Researcher: The site has a glutamate set among aromatic rings, on the strands of an (S)-ureidoglycine aminohydrolase cupin domain-containing protein.

The target sequence is: MNNQSMEIRIEKNPTQQRLKELGISHWPIWEKEVSKFDWHYPEEETCYLLEGEAIISSANNKPIRIVQGDLVVFPKGLSCQWEIVKKVKKHYKIG

The starting minibinder, 73 residues long, is: QRELEEELKRLVEQAVEEDASDEEIEELAREIIERAGSVELARRILEFIYGIYRSQQSEVARKLFQAVAEYLQ

Here is the predicted structure of the unmutated complex.
């Protein structure tokens, strides 16, 4: 089976209108201090980084760096490692 | 209803706290779907389970999330 659906997608600095249309402000907040941890996504997660910086490593992608202003989609089924380089604060939504 | 939602959330919390077995997780997922009676309430419970997974990295919460989500597909 082809794993192309496991790709992490990044939209850099979406407009305020786009964020409003997505309803970002109604999504729950998650924060994490500098750390490393493994994560598995049982469902697609969309998030918008309000602050911080992280490096995401997975078998299907080269390591990627995400920062404040990134709108990121993690695909359902992805297993990865998060490295929080600067304290992250983000909105997130599943599905 | 509101009392039902809170009761279902308590059952989720109890399963996580007691490190429920795979069989107990599957039984709870069926109970949540049956008792919620609507996609709206079931999704609110699903979001609650995910919040526990985010905050505690609980394997029980992750498995329960997957089981409930599968019923809603």
């Amino acid at each position: 089976m082809n794993n192309q659906s496991m790709e992490i997608r990044i939209e850099k600095n979406p407009t305020q209108q786009r964020l409003k249309e997505l309803g970002i402000s109604h999504w729950p907040i998650w924060e994490k201090e500098v750390s490393k941890f493994d994560w598995h996504y049982p469902e697609e997660e969309t998030c918008y980084l309000l602050e911080g910086e992280a490096i995401i490593s997975s078998a299907n992608n080269k390591p990627i760096r995400i920062v404040q202003g990134d709108l990121v989609v993690f695909p359902k089924g992805l297993s990865c490692q998060w490295e929080i380089v600067k304290k992250v604060k983000k909105h997130y939504k599943i599905g | 209803q509101r009392e039902l939602e809170e009761e279902l959330k308590r059952l989720v919390e109890q399963a996580v706290e007691e490190d429920a077995s795979d069989e107990e997780i599957e039984e709870l997922a069926r109970e949540i779907i049956e008792r919620a009676g609507s996609v709206e309430l079931a999704r609110r419970i699903l979001e609650f389970i995910y919040g526990i997974y985010r905050s505690q990295q609980s394997e029980v919460a992750r498995k329960l999330f997957q089981a409930v989500a599968e019923y809603l597909q």

How do they meet?

Modeller: All structures and outcomes here are computed predictions, not experimental measurements. That glutamate is the target's Glu45. From binder helix 3, Tyr50 hydrogen-bonds to it and Arg54 forms a salt bridge with it, while Tyr53 lies against target Trp39 and Pro42. Binder Gln57, in the following loop, also touches Trp39, and helix 4 covers the area around Pro42. Each round mutates the best binder so far, called the parent.

Researcher: What does Arg54Lys do?

Modeller: It scores far above the start and becomes the parent. Lysine keeps the salt bridge and the contacts with target Trp30, Trp39 and Tyr92, and remains near the positive charge of target Lys90. Its backbone gains a hydrogen bond to Trp30. The slimmer side chain may settle more easily among the rings.

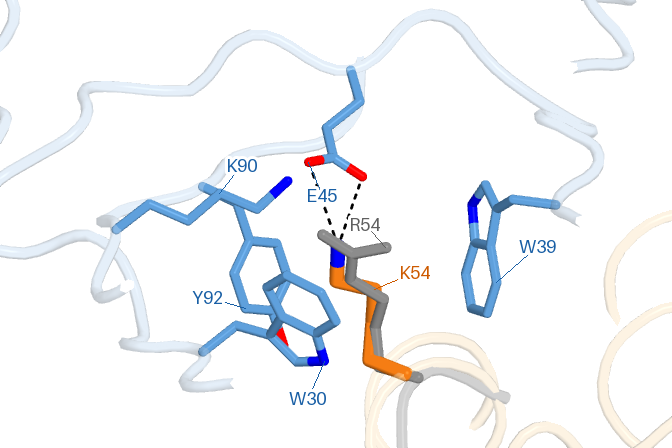
Arg54Lys, with the old side chain gray, the new one orange, and target Trp30, Trp39, Glu45, Lys90 and Tyr92 blue. Each close-up shows one of several predicted models, with close polar atoms joined by dashes; some don't hold up in repeat predictions, and the text doesn't count them.

Researcher: And Gln57Val, in the loop?

Modeller: That scores below the parent. Valine rests on target Trp39 as glutamine does, but binder Tyr53 loses contact with target Pro42. Branching next to the backbone may disturb the end of the helix.

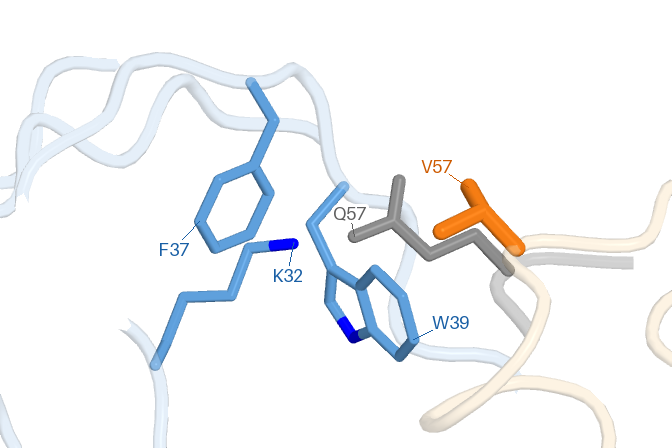
Gln57Val beside target Lys32, Phe37 and Trp39.

Researcher: What about Gln57Ala?

Modeller: It scores about level with the parent, so glutamine stays. Alanine only grazes target Trp39, while binder Gln66 gains contact with target Pro42. Either glutamine at 57 contributes little or the new contact compensates.

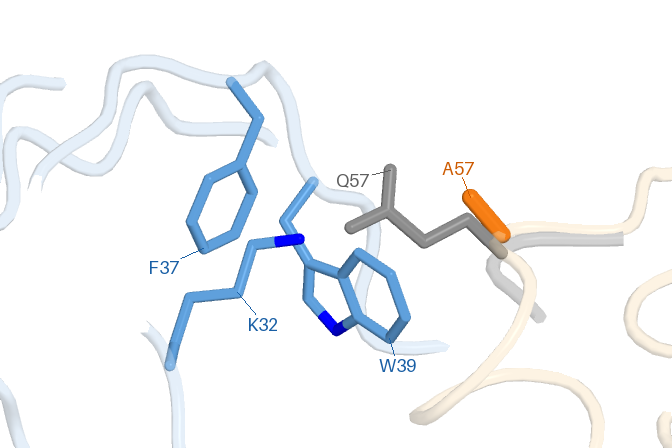
Gln57Ala with target Lys32, Phe37 and Trp39.

Researcher: How does Tyr50Ile/Lys54Ile fare?

Modeller: The pair scores far below the parent, and the binder cannot be placed reliably. Isoleucine can supply neither the hydrogen bond nor the salt bridge to target Glu45, which plausibly matters, but this round cannot divide the blame between the mutations.

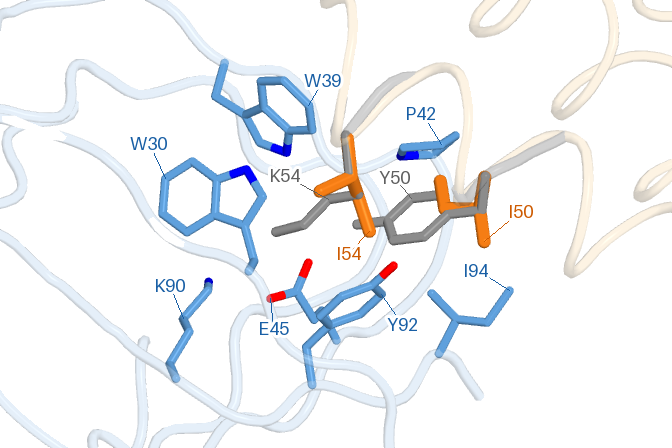
Tyr50Ile/Lys54Ile laid onto the parent's pose, among target residues including Trp39, Glu45 and Tyr92.

Researcher: What happens with Tyr53Phe?

Modeller: It scores far below the parent, with no dependable binding arrangement. Tyrosine lies on target Trp39 and Pro42 and hydrogen-bonds to the backbone of target His40. Phenylalanine lacks only the hydroxyl, suggesting that this bond helps anchor the helix.

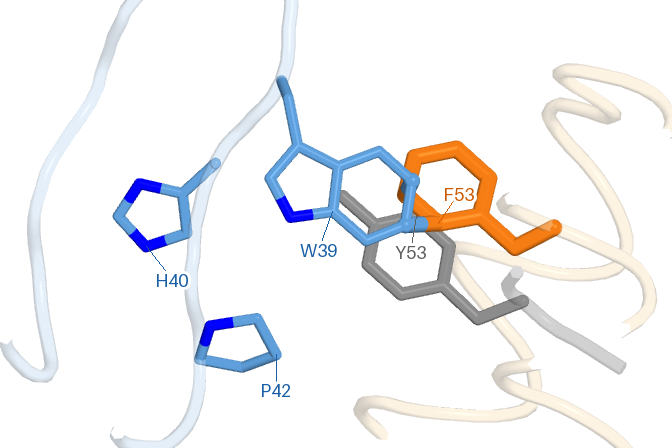
Tyr53Phe near target Trp39, His40 and Pro42.

Researcher: Back in the loop, what about Gln57Tyr?

Modeller: This one scores below the parent. Tyrosine retains the contact with target Trp39, reaches Phe37, and both touches and hydrogen-bonds to Lys32. The contacts don't explain the drop, a reminder that a larger interface need not improve predicted binding.

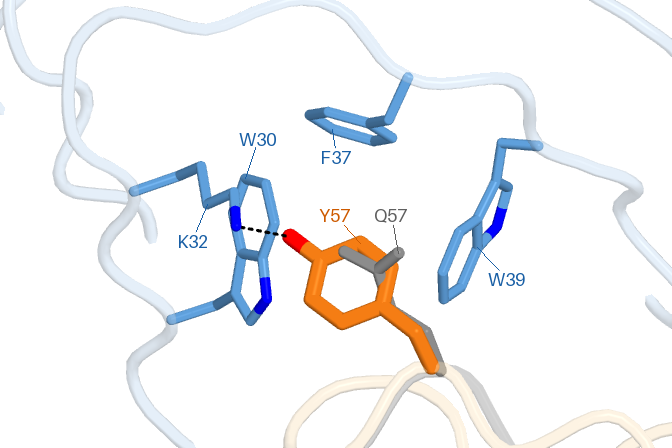
Gln57Tyr with target Trp30, Lys32, Phe37 and Trp39.

Researcher: And Arg43Lys, earlier in helix 3?

Modeller: The two designs score about alike, and arginine stays. Neither side chain holds a steady contact with the target in this comparison, and the charge is unchanged.

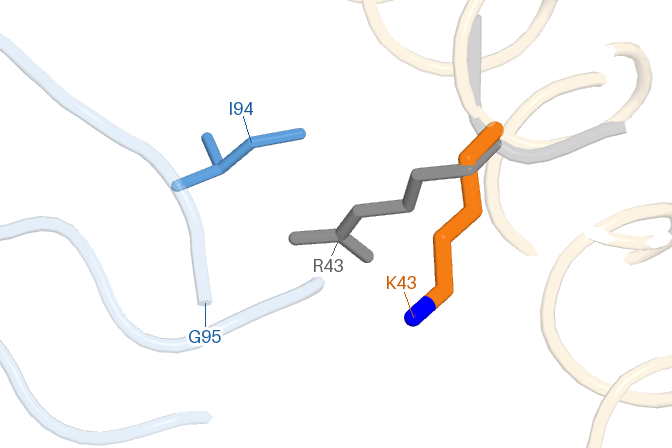
Arg43Lys with target Ile94 and Gly95.

Researcher: What does Phe65Val do on helix 4?

Modeller: It scores above the parent and is carried forward with Lys54. Phenylalanine touches target Pro42, Glu43 and Ile94, whereas valine touches only Pro42. However, binder Leu46 now meets Ile94, and binder Ala69 meets Glu43. Removing the bulky ring may let these neighbours move in.

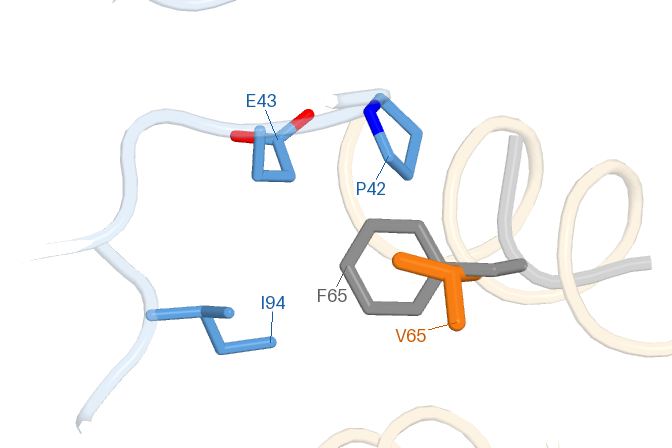
Phe65Val beside target Pro42, Glu43 and Ile94.

Researcher: How about Glu47His, in helix 3?

Modeller: It scores below the new parent. Glutamate has no lasting contact, while histidine leans on target Ile94. Meanwhile, a hydrogen bond that binder Arg43 makes to the Ile94 backbone in this parent disappears, which may be a poor exchange.

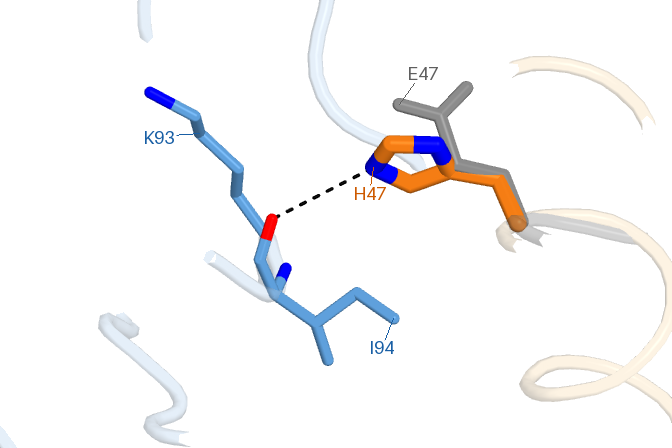
Glu47His near target Lys93 and Ile94.

Researcher: What comes of Tyr53Arg?

Modeller: The variant scores far below the parent, and its placement is uncertain. Arginine can donate hydrogen bonds, but its flexible, charged chain probably cannot replace a ring that rests on target Trp39 and Pro42 while aiming a hydroxyl at the His40 backbone.

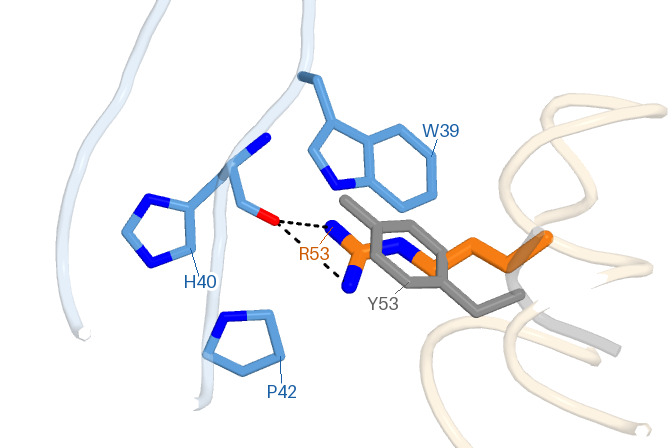
Tyr53Arg with target Trp39, His40 and Pro42.

Researcher: And Lys54His/Gln57Met?

Modeller: Together they score above the parent, and both are kept alongside Val65. Histidine preserves the contacts with target Trp30, Trp39 and Tyr92 and the backbone hydrogen bond to Trp30. In place of the salt bridge, it hydrogen-bonds to both target Glu45 and Lys90. Being mostly neutral, it may relieve the repulsion from Lys90. Methionine spans target Phe37 as well as Trp39, and its flexible, sulfur-containing chain suits aromatic surfaces. This round isolates neither mutation's share.

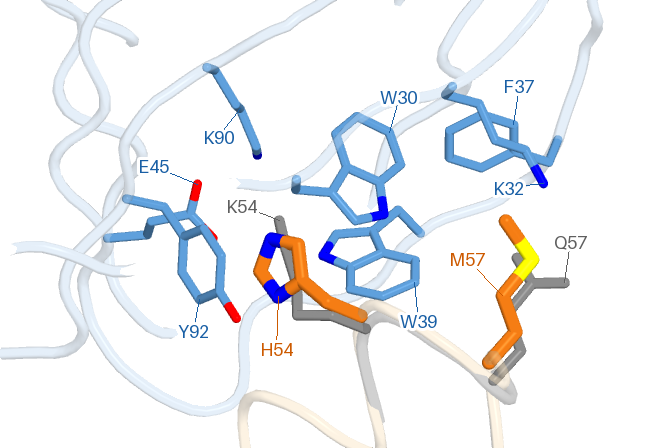
Lys54His/Gln57Met among target residues including Trp30, Phe37, Trp39, Glu45 and Lys90.

Researcher: What about Arg43Val/Gln66Tyr?

Modeller: That pair scores below the parent. On helix 4, glutamine only brushes target Pro42, while tyrosine lies against Pro42 and His40 and hydrogen-bonds to the latter. Valine removes a positive charge near target Lys93, but gives up arginine's bond to the Ile94 backbone. Binder His54 also loses its bond to target Lys90. The losses may outweigh the gains, though either mutation could be responsible.

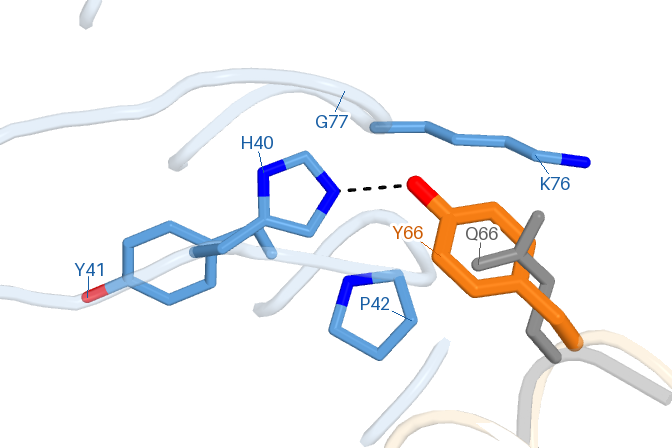
Gln66Tyr with target His40, Tyr41, Pro42 and Lys76.

Researcher: How does Tyr50His do?

Modeller: It scores below the parent. Histidine still hydrogen-bonds to target Glu45 and touches Glu45, Tyr92 and Ile94, but no longer reaches Pro42. The bond from binder His54 to target Lys90 goes too. Perhaps the shorter side chain reaches Glu45 only by upsetting the neighbouring polar network.

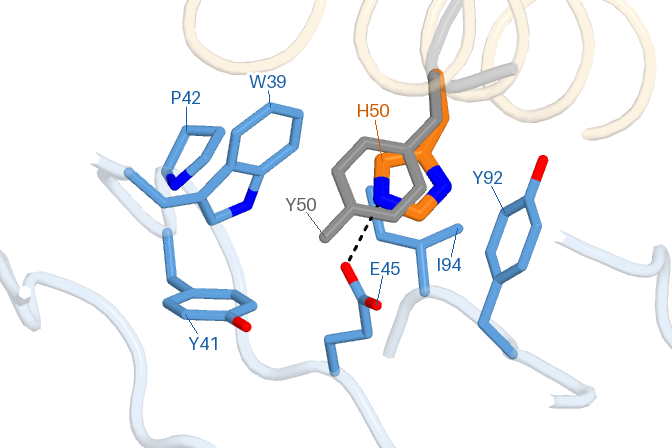
Tyr50His beside target Pro42, Glu45, Tyr92 and Ile94.

Researcher: And Tyr50Phe/Ala69Leu?

Modeller: The combination scores far below the parent. Phenylalanine keeps target Pro42 and Ile94 but loses Tyr92 and Glu45, hydrogen bond included. On helix 4, leucine touches target Pro42 where alanine touches Glu43. The binder's Leu46, His54 and Arg62 also part from the target's Ile94, Lys90 and Pro42, respectively, suggesting a shift across the interface.

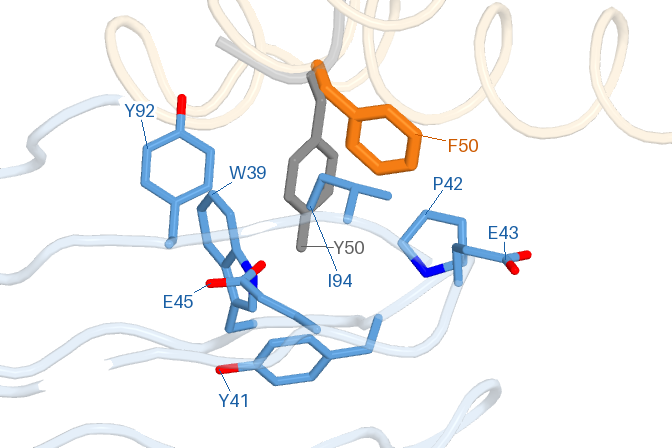
Tyr50Phe with target residues including Pro42, Glu43, Glu45 and Ile94.

Researcher: What does Tyr50Ile do alone?

Modeller: It scores far below the parent, leaving no trustworthy model of the complex. Isoleucine has neither tyrosine's flat ring for target Tyr92 and Ile94 nor a polar tip for Glu45. Losing both seems enough to undo the fit, even with binder position 54 untouched.

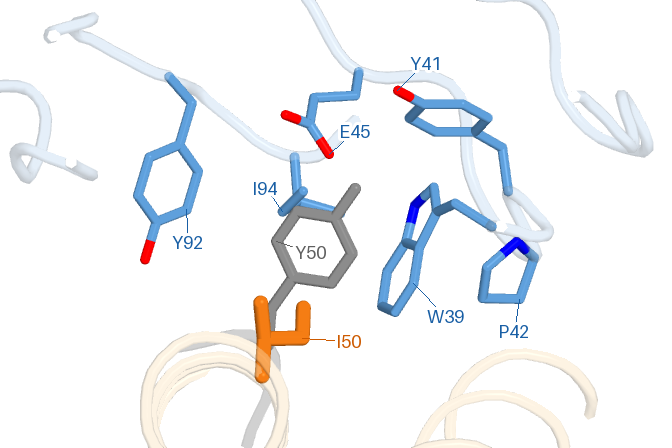
Tyr50Ile near target Pro42, Glu45, Tyr92 and Ile94.

Researcher: How about Met57Leu?

Modeller: Leucine scores far below methionine. It stays on target Trp39 but misses Phe37, and binder Leu46 comes off target Ile94. Methionine's longer, unbranched chain seems to matter in this parent. Reaching Phe37 cannot be the whole explanation, since tyrosine reaches it in an earlier round without benefit.

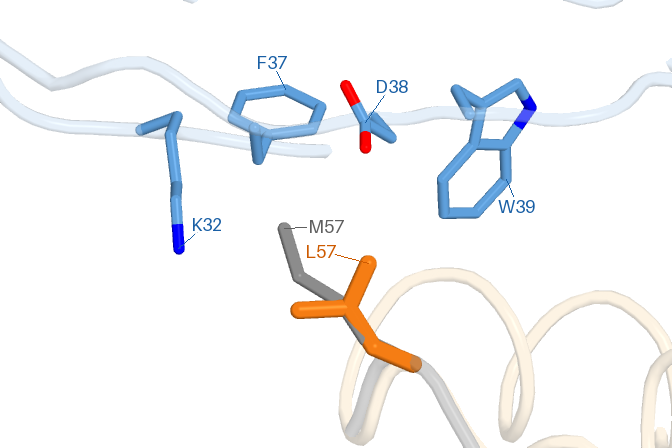
Met57Leu with target Lys32, Phe37, Asp38 and Trp39.

Researcher: And Tyr50Phe by itself?

Modeller: It scores below the parent. The ring still meets target Glu45, Tyr92 and Ile94, but loses Pro42 and the hydrogen bond to Glu45, while binder His54 loses its bond to target Lys90. A ring apparently preserves part of tyrosine's role. The steeper fall of Tyr50Phe/Ala69Leu suggests that leucine adds harm in that pairing.

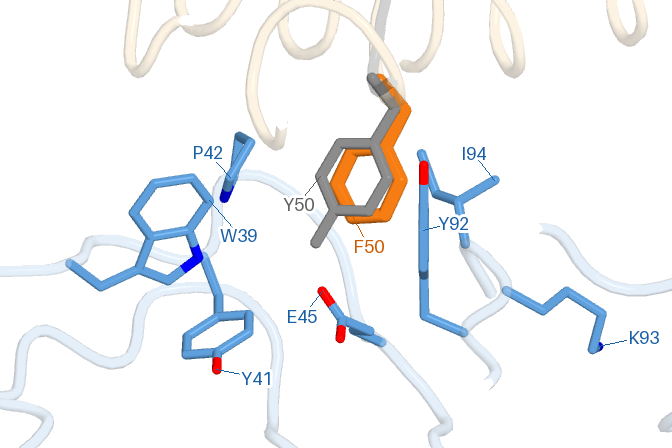
Tyr50Phe beside target Pro42, Glu45, Tyr92 and Ile94.

Researcher: What happens with Leu46Met/Gln66Val?

Modeller: These score far below the parent. Valine makes fuller contact with target Pro42 than glutamine does, but methionine, on helix 3, loses leucine's hold on target Ile94 and finds no steady replacement. The bond between binder His54 and target Lys90 is again absent. Neither mutation can be singled out.

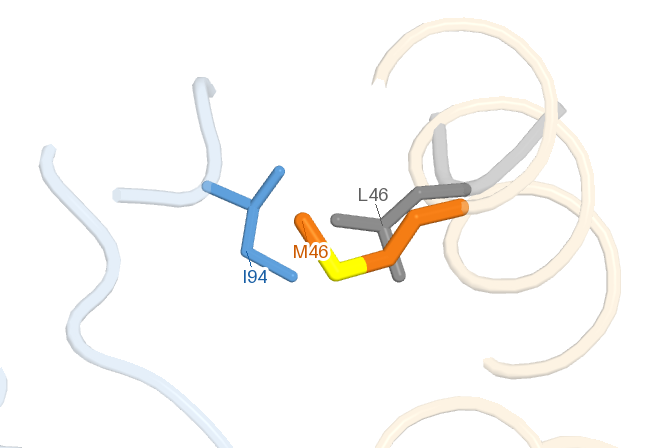
Leu46Met with target Ile94.

Researcher: What about Gly51Arg, in helix 3?

Modeller: It scores roughly even with the parent and is not adopted. Glycine just skims target Tyr92, while arginine reaches target Pro28. Binder Tyr50 loses contact with target Pro42, so the changes may cancel, or both may matter little.

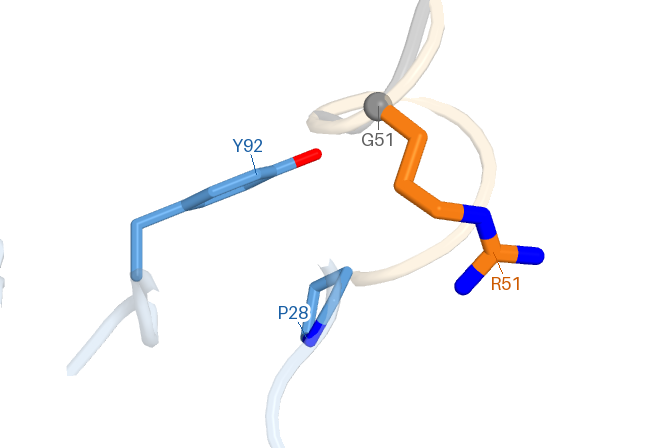
Gly51Arg near target Pro28 and Tyr92.

Researcher: Which design is best overall?

Modeller: The one carrying Arg54His/Gln57Met/Phe65Val. It scores far above the start, and its interface is predicted with confidence.

Its sequence is: QRELEEELKRLVEQAVEEDASDEEIEELAREIIERAGSVELARRILEFIYGIYHSQMSEVARKLVQAVAEYLQ

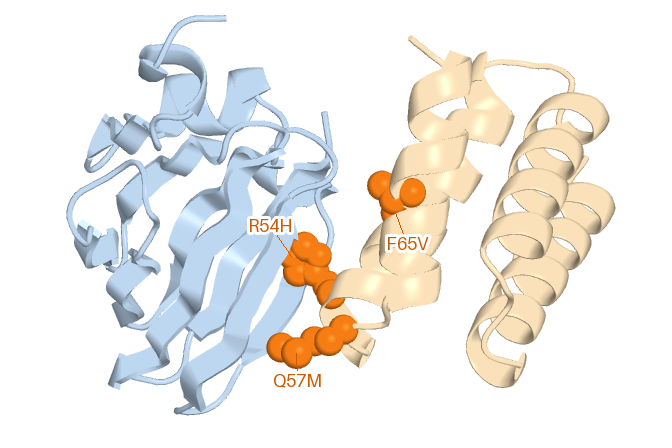
The final complex, with the target pale blue, the binder pale orange, and the side chains changed from the start as orange spheres.

Researcher: What does this target want from a binder?

Modeller: The predictions favor a helix presenting rings that also form hydrogen bonds. Binder Tyr50 bonds to target Glu45, and binder Tyr53 to the target's His40 backbone. At binder position 54, among the target's aromatic rings, lysine is preferred to arginine. The best combination has histidine there, linking target Glu45 and Lys90, with a flexible methionine at 57 across target Phe37 and Trp39.

Around that core, they favor a compact valine at binder position 65 against target Pro42. Keeping binder Arg43 and Leu46 by target Ile94, and a small Ala69, also looks useful, though that evidence comes largely from paired mutations. They argue against replacing either tyrosine, even with phenylalanine, against valine, leucine or tyrosine at 57, and against gaining contacts at the rim at the expense of existing hydrogen bonds.